Scientist: The target is a lipocalin-like domain-containing protein from an unclassified Polaribacter.

Target sequence: MFFLFFISFNLNSQNINENLIGVWSFKSNLSKNHFILSKEDSLTIKNIGYQFLENKKLIVRHFVNTRICMMSDLRFKNYKKGSWKIENDILSITWLKNKNNIKEKWIIYNCSREELEIKIIDYQIKN

Starting minibinder: SQQEREALEAVEEAAGGLPELIRRLREAINKSPEEAKKALQDVKDQARLLAQLMVYYQIVLDANQ

Modelled complex:
């Protein structure tokens, strides 16, 4: 009994790490801070997105400050200086948007190859 | 704060883009079903963006409490 439980726990953790790899965008908001994300082919959408890489690096797609760019419509940029790790069912994310160091923590409720269900439980922006 | 101001500006920019996209949809309905479908998808995509930016704005507001 304990042996089967221990094997199941380790396999589940490896499946989440494998399934998380790739590009995700927000699909729906179930309730406050509780989201469904869906898999994308590439990080090129006109919206917020996250690309988790096998080497624990992270690329975040986020809007550019419109005043800096002097543009007539909202633009998006990929910020390539991020990292992620999973400990238990908590996904920790760190990334840099210009001079802002952003740290996020997500509870992962489900992570299949095509659907990711999370709750954001911490979001910090440091200058 | 600056982060709150920037997030709100993004919401305003996304919302400000909707009237033109709706105008294009109105025009496309009179042209062809294919053009109407594309124009409708553009409106849907902009609405999805606006909704996500409003959520982000709330997250920034909560982070600054």
């Amino acid at each position: 009994m304990f042996f089967l439980f221990f094997i199941s726990f380790n396999l589940n953790s490896q499946n989440i790490n494998e399934n998380l790899i790739g590009v995700w965008s927000f699909k729906s908001n179930l309730s406050k801070n509780h989201f469904i994300l869906s898999k994308e082919d590439s990080l090129t959408i006109k919206n917020i997105g996250y690309q988790f890489l096998e080497n624990k690096k992270l690329i975040v797609r986020h809007f550019v400050n419109t005043r800096i760019c002097m543009m007539s419509d909202l633009r998006f940029k990929n910020y390539k200086k991020g990292s992620w790790k999973i400990e238990n069912d908590i996904l920790s994310i760190t990334w840099l948007k210009n001079k802002n160091n952003i740290k996020e923590k997500w509870i992962i409720y489900n992570c299949s190859r095509e659907e990711l269900e999370i709750k954001i439980i911490d979001y910090q922006i440091k200058n | 704060s600056q982060q709150e101001r920037e997030a709100l500006e993004a919401v305003e920019e996304a919302a400000g883009g909707l009237p033109e996209l709706i105008r294009r949809l109105r025009e496309a309905i009179n042209k062809s079903p294919e053009e109407a479908k594309k124009a409708l998808q553009d409106v849907k995509d902009q609405a999805r963006l606006l909704a996500q930016l409003m959520v982000y704005y709330q997250i920034v507001l909560d982070a600054n409490q």

Every structure and binding effect here is predicted by computer rather than measured in a laboratory.

What does E9F/Y56W/V60I do to the binder?

Colleague: The modelled interaction gets much weaker. In the binder's first helix, Phe9 lies against target Asn65, whereas Glu9 touches Arg67. In its second helix, Trp56 gives up the tyrosine's contacts with target His62 and Phe63 and reaches Phe26 and Ile120, while position 60 shifts from target Ile125 to Tyr123. The larger ring may fit poorly, but any of the mutations could be responsible. The starting design remains the baseline.

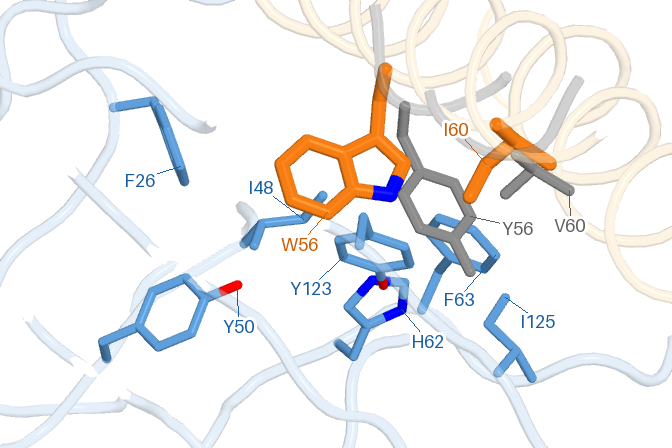
Y56W/V60I near target Phe26, His62, Phe63 and Tyr123, with old side chains gray, new ones orange and target residues blue. Each close-up shows one of several predicted models, with close polar atoms joined by dashes; the discussion ignores those that don't recur across predictions.

Scientist: And Q46I/R48L/A63V, all in the second helix?

Colleague: That is expected to hurt badly. No reliable pose emerges, so the new contacts are unknown. Leucine cannot reproduce binder Arg48's side-chain hydrogen bond to the backbone of target Phe26, and valine might crowd target Tyr123 where the binder's small Ala63 sits. Binder Gln46 only grazes the target to begin with.

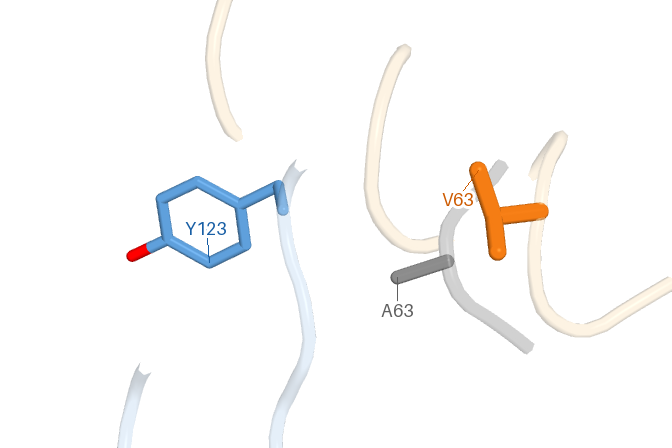
A63V beside target Tyr123, with the variant overlaid on the baseline pose.

Scientist: How does E13I/G16A fare?

Colleague: It is predicted to stabilize the complex. Binder Glu13 lies against target Asp73 and Leu74; Ile13 keeps those and adds Thr66, Met71 and Ser72. Binder Ala16 also reaches Ser72, while Gly16 has no lasting contact, and binder Glu9 gains a hydrogen bond to target Thr66. A hydrophobic side chain probably suits this loop better than an acid beside Asp73, and alanine favors a helix more than glycine does. The pair shares the credit and becomes the baseline.

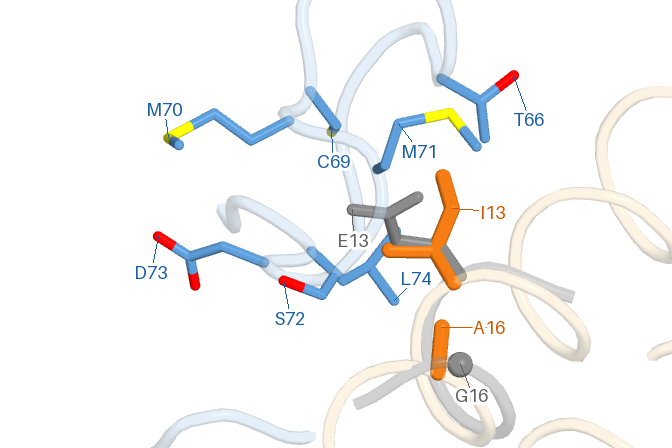
E13I/G16A beside target Thr66, Met71, Ser72, Asp73 and Leu74.

Scientist: What about P19K/Q52N?

Colleague: It is predicted to be harmless, with no real gain. Binder position 19 makes no regular contact as either residue. In the second helix, Gln52 rests against target Phe26, whereas the shorter Asn52 hydrogen-bonds to that residue's backbone and to target Asn47. These bonds may only repay the lost packing and displaced water. The baseline stays.

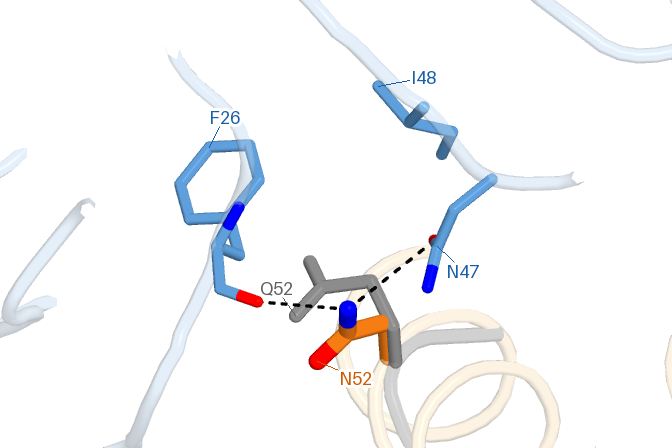
Q52N with target Phe26, Asn47 and Ile48.

Scientist: What happens with E9R/Y56F?

Colleague: The modelled interaction is essentially unchanged, and so is the baseline. Binder Arg9 still touches target Thr66 but loses the hydrogen bond, while binder Glu6 picks one up there. Binder Phe56 keeps the tyrosine's contacts with target Ile48, His62 and Phe63 and adds Tyr123. That suggests the ring matters more than the hydroxyl in this largely aromatic patch.

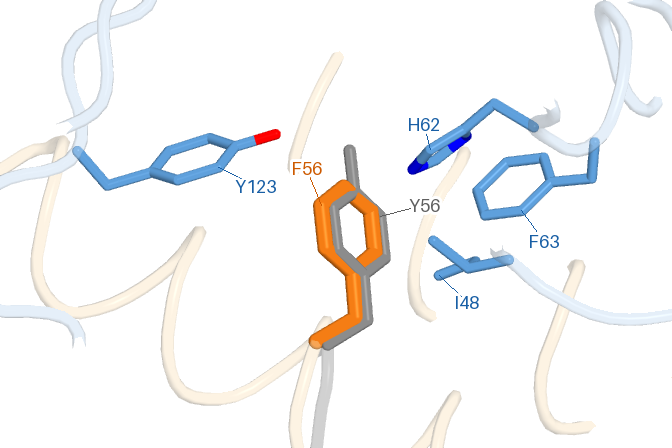
Y56F among target Ile48, His62, Phe63 and Tyr123.

Scientist: What is the prediction for A51Q/Q52N/I59M?

Colleague: The combination is computed to be unfavorable. Binder Gln51, unlike the alanine, engages the target, hydrogen-bonding to the Lys27 backbone. Binder Asn52 bonds to the backbones of target Phe26 and Ile48, and binder Met59 extends the isoleucine's Tyr123 contact to Phe35 and Ile120. However, the salt bridge between binder Asp62 and target Lys32 disappears. That loss may contribute, but the many added contacts make the result hard to explain.

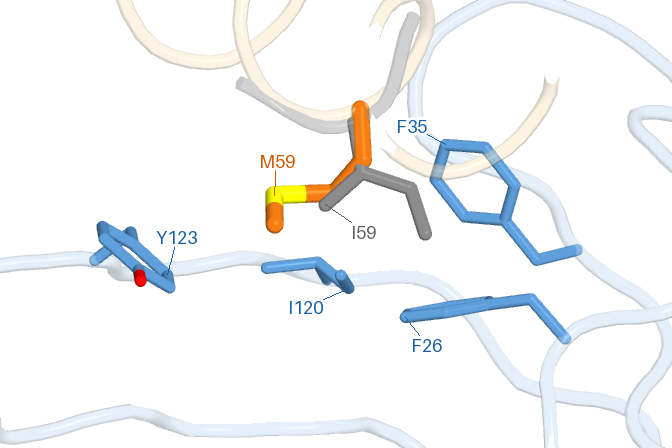
I59M near target Phe26, Phe35, Ile120 and Tyr123, with the baseline binder overlaid on the new pose.

Scientist: And E6D/A16K/Q52G?

Colleague: This design is expected to hurt. Binder position 6 only brushes the target as either acid. Binder Lys16 loses the alanine's contact with target Ser72, and Gly52 has no side chain to set against target Phe26. The salt bridge to target Lys32 also goes. These losses plausibly outweigh binder Arg48's new hydrogen bonds to target Ser38 and Asn47.

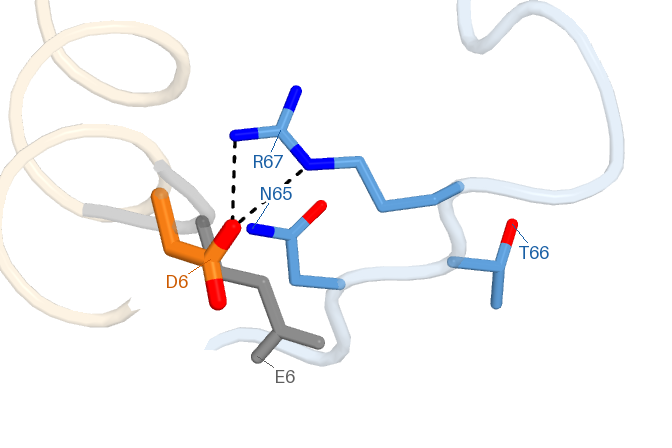
E6D near target Asn65, Thr66 and Arg67.

Scientist: What does A51Q/I59M do with Gln52 left in place?

Colleague: It is computed to be neutral, so it is not carried forward. Binder Gln51 just skims target Asn29, and binder Met59 adds target Ile120 to the existing Tyr123 contact. Either hydrophobic residue seems acceptable at 59. The comparison also shows that adding Q52N to this pair is predicted to be harmful, although it is tolerated alongside P19K. Its effect evidently depends on its neighbors.

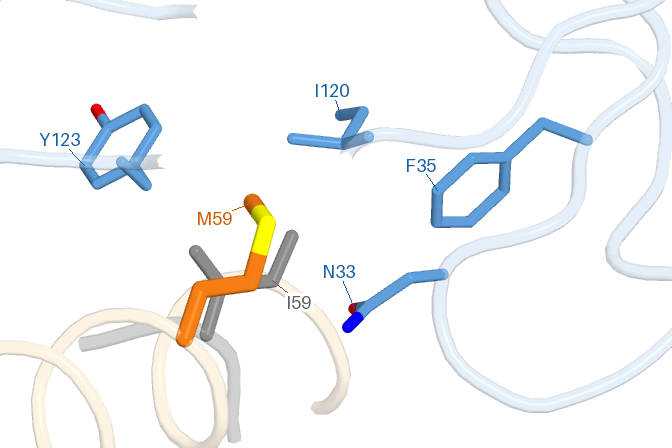
I59M with target Asn33, Phe35, Ile120 and Tyr123.

Scientist: How about V55G/I59M?

Colleague: The modelled interaction gets weaker. Binder Met59 again touches target Ile120 and Tyr123, but Gly55 gives up the valine's packing against target Phe35. Since Met59 is tolerated in the previous design, the likelier cause is that nothing in this combination adequately replaces the valine.

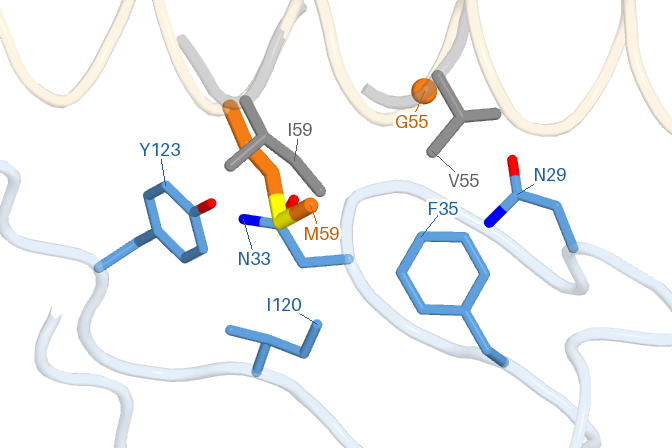
V55G/I59M near target Asn29, Phe35, Ile120 and Tyr123.

Scientist: What comes of I13K/A51E?

Colleague: It is predicted to destabilize the complex. Binder Lys13 keeps only target Met71 and Leu74, losing the isoleucine's contacts with Thr66, Ser72 and Asp73, and binder Glu9 lets go of Thr66 too. Binder position 51 stays clear of the target before and after. That points toward position 13, where a long, charged side chain seems to fit the loop less well than a compact hydrophobic one.

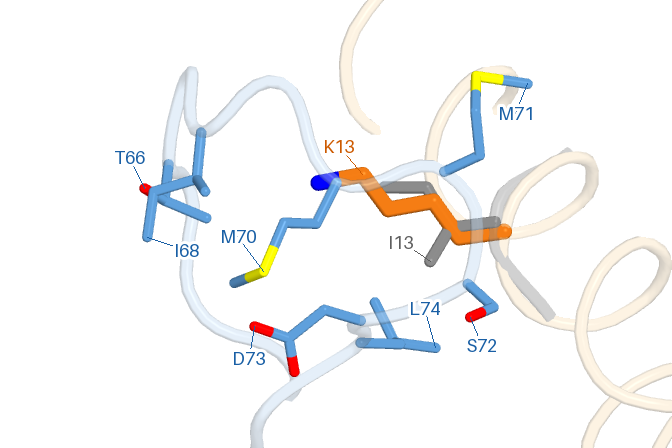
I13K beside target Thr66, Met71, Ser72, Asp73 and Leu74.

Scientist: And G17K/L49Y/Y56L?

Colleague: That is predicted to be very harmful, and no trustworthy pose is found. In the baseline, binder Gly17 grazes target Ser72, Leu49 nestles against target Asn47 and Phe76, and Tyr56 meets target Ile48, His62 and Phe63. The design adds bulk at the first two positions and removes the ring at the third. Any of these could upset the fit.

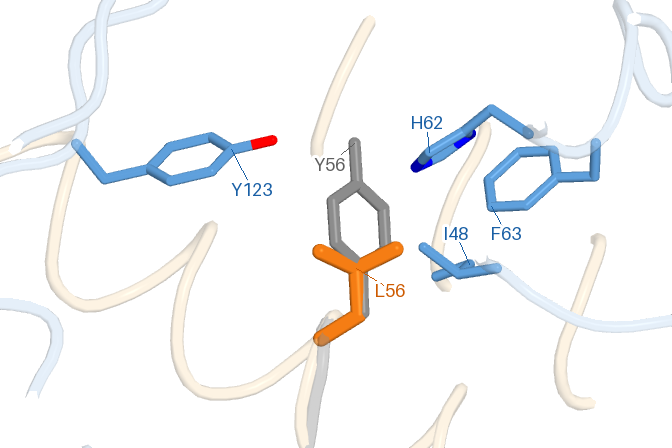
Y56L near target Ile48, His62, Phe63 and Tyr123, with the variant overlaid on the baseline pose.

Scientist: What does E6D/G17E give?

Colleague: It is computed to be unfavorable. Binder Asp6 turns a glancing contact into a hydrogen bond with target Asn65. Binder Glu17 forms a salt bridge with target Lys46 and bonds to the Leu74 backbone, but it also comes close to the like-charged Asp73. Meanwhile, binder Ile13 loses target Met71 and Ser72, and Ala16 loses Ser72. Repulsion and disturbed loop packing probably cost more than the new bonds provide.

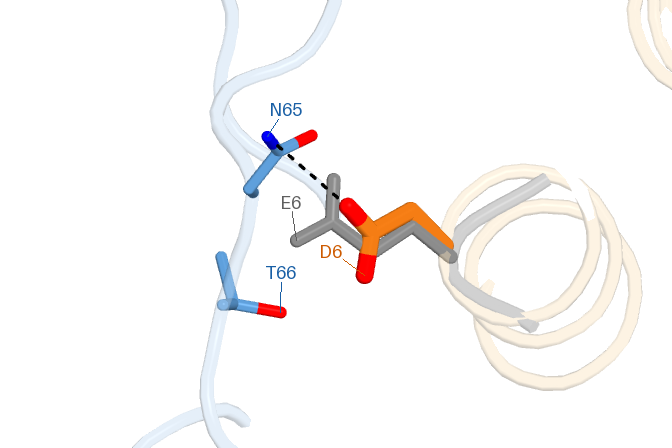
E6D with target Asn65 and Thr66.

Scientist: How does A10F/I13V/Y56W compare with the baseline?

Colleague: It is expected to hurt greatly. There is no dependable pose to inspect. Binder Ala10 normally tucks against target Phe63 and Leu74, where a phenylalanine may not fit. Val13 offers the target loop less surface than isoleucine, and Trp56 again enlarges the ring beside target His62 and Phe63. Their separate effects are unknown.

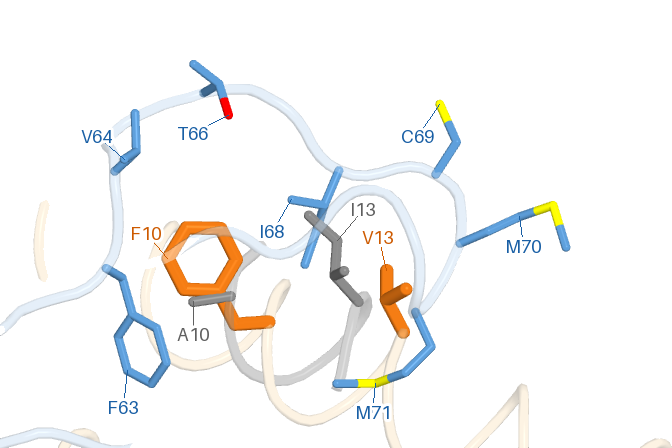
A10F/I13V near target Phe63, Thr66, Met70 and Met71.

Scientist: What about L49I/A63V?

Colleague: The modelled interaction becomes far weaker. Binder Ile49 touches target Lys46 in place of the leucine's Asn47 and Phe76, while binder Val63 still meets target Tyr123. In the other helix, Ile13 loses target Met71 and Asp73, and Ala16 loses Ser72. Both new residues branch next to the backbone, which can be awkward in a helix and may shift how the whole binder sits.

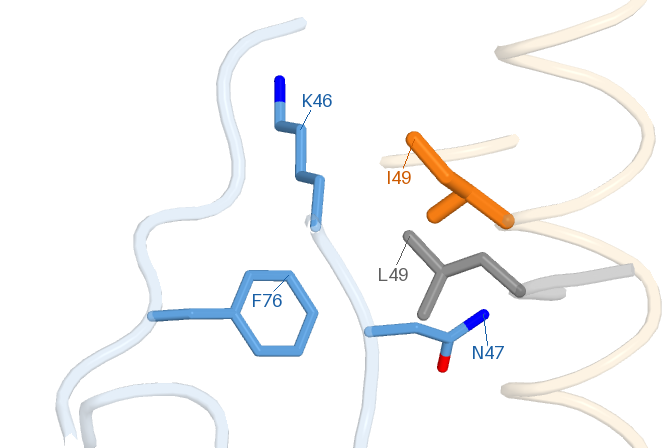
L49I with target Lys46, Asn47 and Phe76.

Scientist: And Q52L/Y56H?

Colleague: This pair is predicted to be harmful. Binder Leu52 keeps target Phe26 and gains Ile48, but binder His56 loses Ile48 while retaining His62 and Phe63. Binder Ile13 also slips off target Met71. The smaller, more polar ring may cover the patch less well than tyrosine or phenylalanine, though Leu52 could contribute.

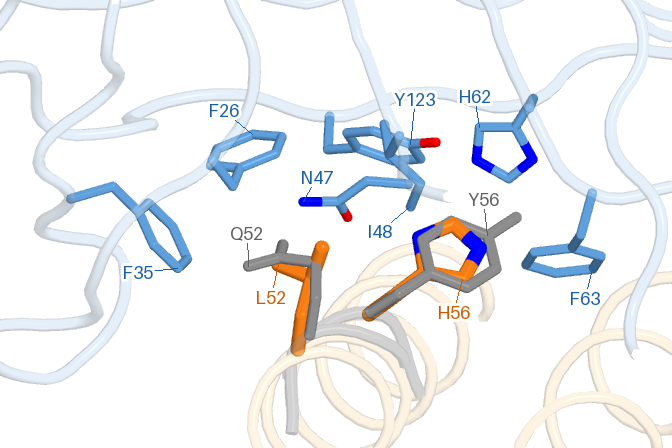
Q52L/Y56H near target Phe26, Ile48, His62 and Phe63.

Scientist: What does A51G/Q52N/V55G do?

Colleague: It is expected to help, and it becomes the baseline. The binder's new glycines hardly touch the target, so the valine's packing on target Phe35 is largely gone. Binder Asn52, however, keeps the glutamine's contact with target Phe26, adds Ser28, and hydrogen-bonds to Asn47 and the backbones of Phe26 and Asn29. Binder Arg48 gains a bond to target Ser38 and packs against Lys27, while binder Tyr56 bonds to target Tyr123. Trimming the neighbors may let the short asparagine settle closer to the target strand. That would explain why Q52N and V55G bring no predicted gain in their other combinations.

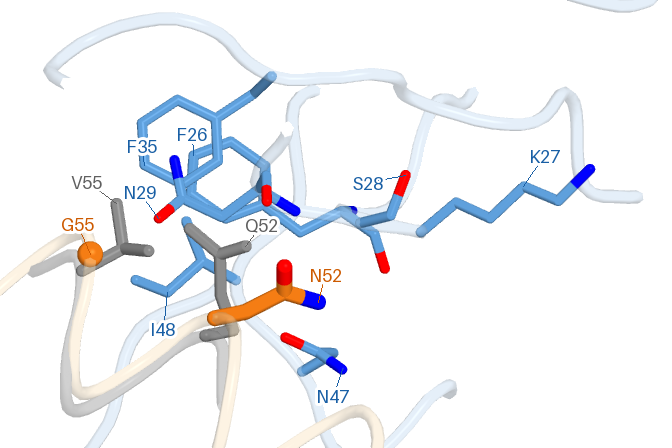
Q52N/V55G with target Phe26, Ser28, Asn29, Phe35 and Asn47.

Scientist: Which design is best overall?

Colleague: That last one, which carries E13I/G16A/A51G/Q52N/V55G. Its modelled interaction is much stronger than the starting design's, and its interface is predicted with confidence.

Final minibinder: SQQEREALEAVEIAAAGLPELIRRLREAINKSPEEAKKALQDVKDQARLLGNLMGYYQIVLDANQ

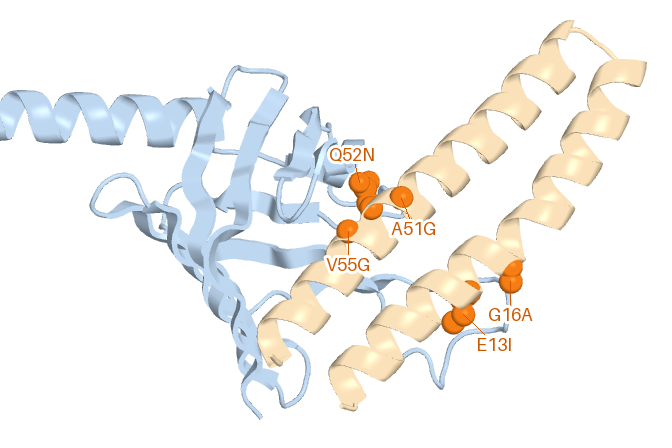
The final complex, with the target pale blue, the binder pale orange and side chains that differ from the start shown as orange spheres.

Scientist: So what does this target want from a binder?

Colleague: On the binder's first helix, the predictions favor isoleucine at 13 and alanine at 16 against the target loop from Met71 to Leu74, with a small Ala10 by target Phe63. On the second, they favor tyrosine or phenylalanine at 56 among target Ile48, His62, Phe63 and Tyr123. The binder's Leu49, a hydrophobic residue at 59 and Ala63 supply further packing. Along the target strand around Phe26, they favor hydrogen bonding from binder Arg48 and Asn52, the latter together with glycines at 51 and 55. The final model also has salt bridges from binder Arg48 to target Glu40 and from binder Asp62 to target Lys32.

The predictions argue against charged binder residues at 13, 16 or 17, extra bulk at 10 or 63, replacing Leu49, and tryptophan, leucine or histidine at 56. Each warning comes from combined mutations, so it is tentative. Above all, they favor a close overall fit, since extra hydrogen bonds or a new salt bridge can accompany weaker predicted binding when existing contacts are lost.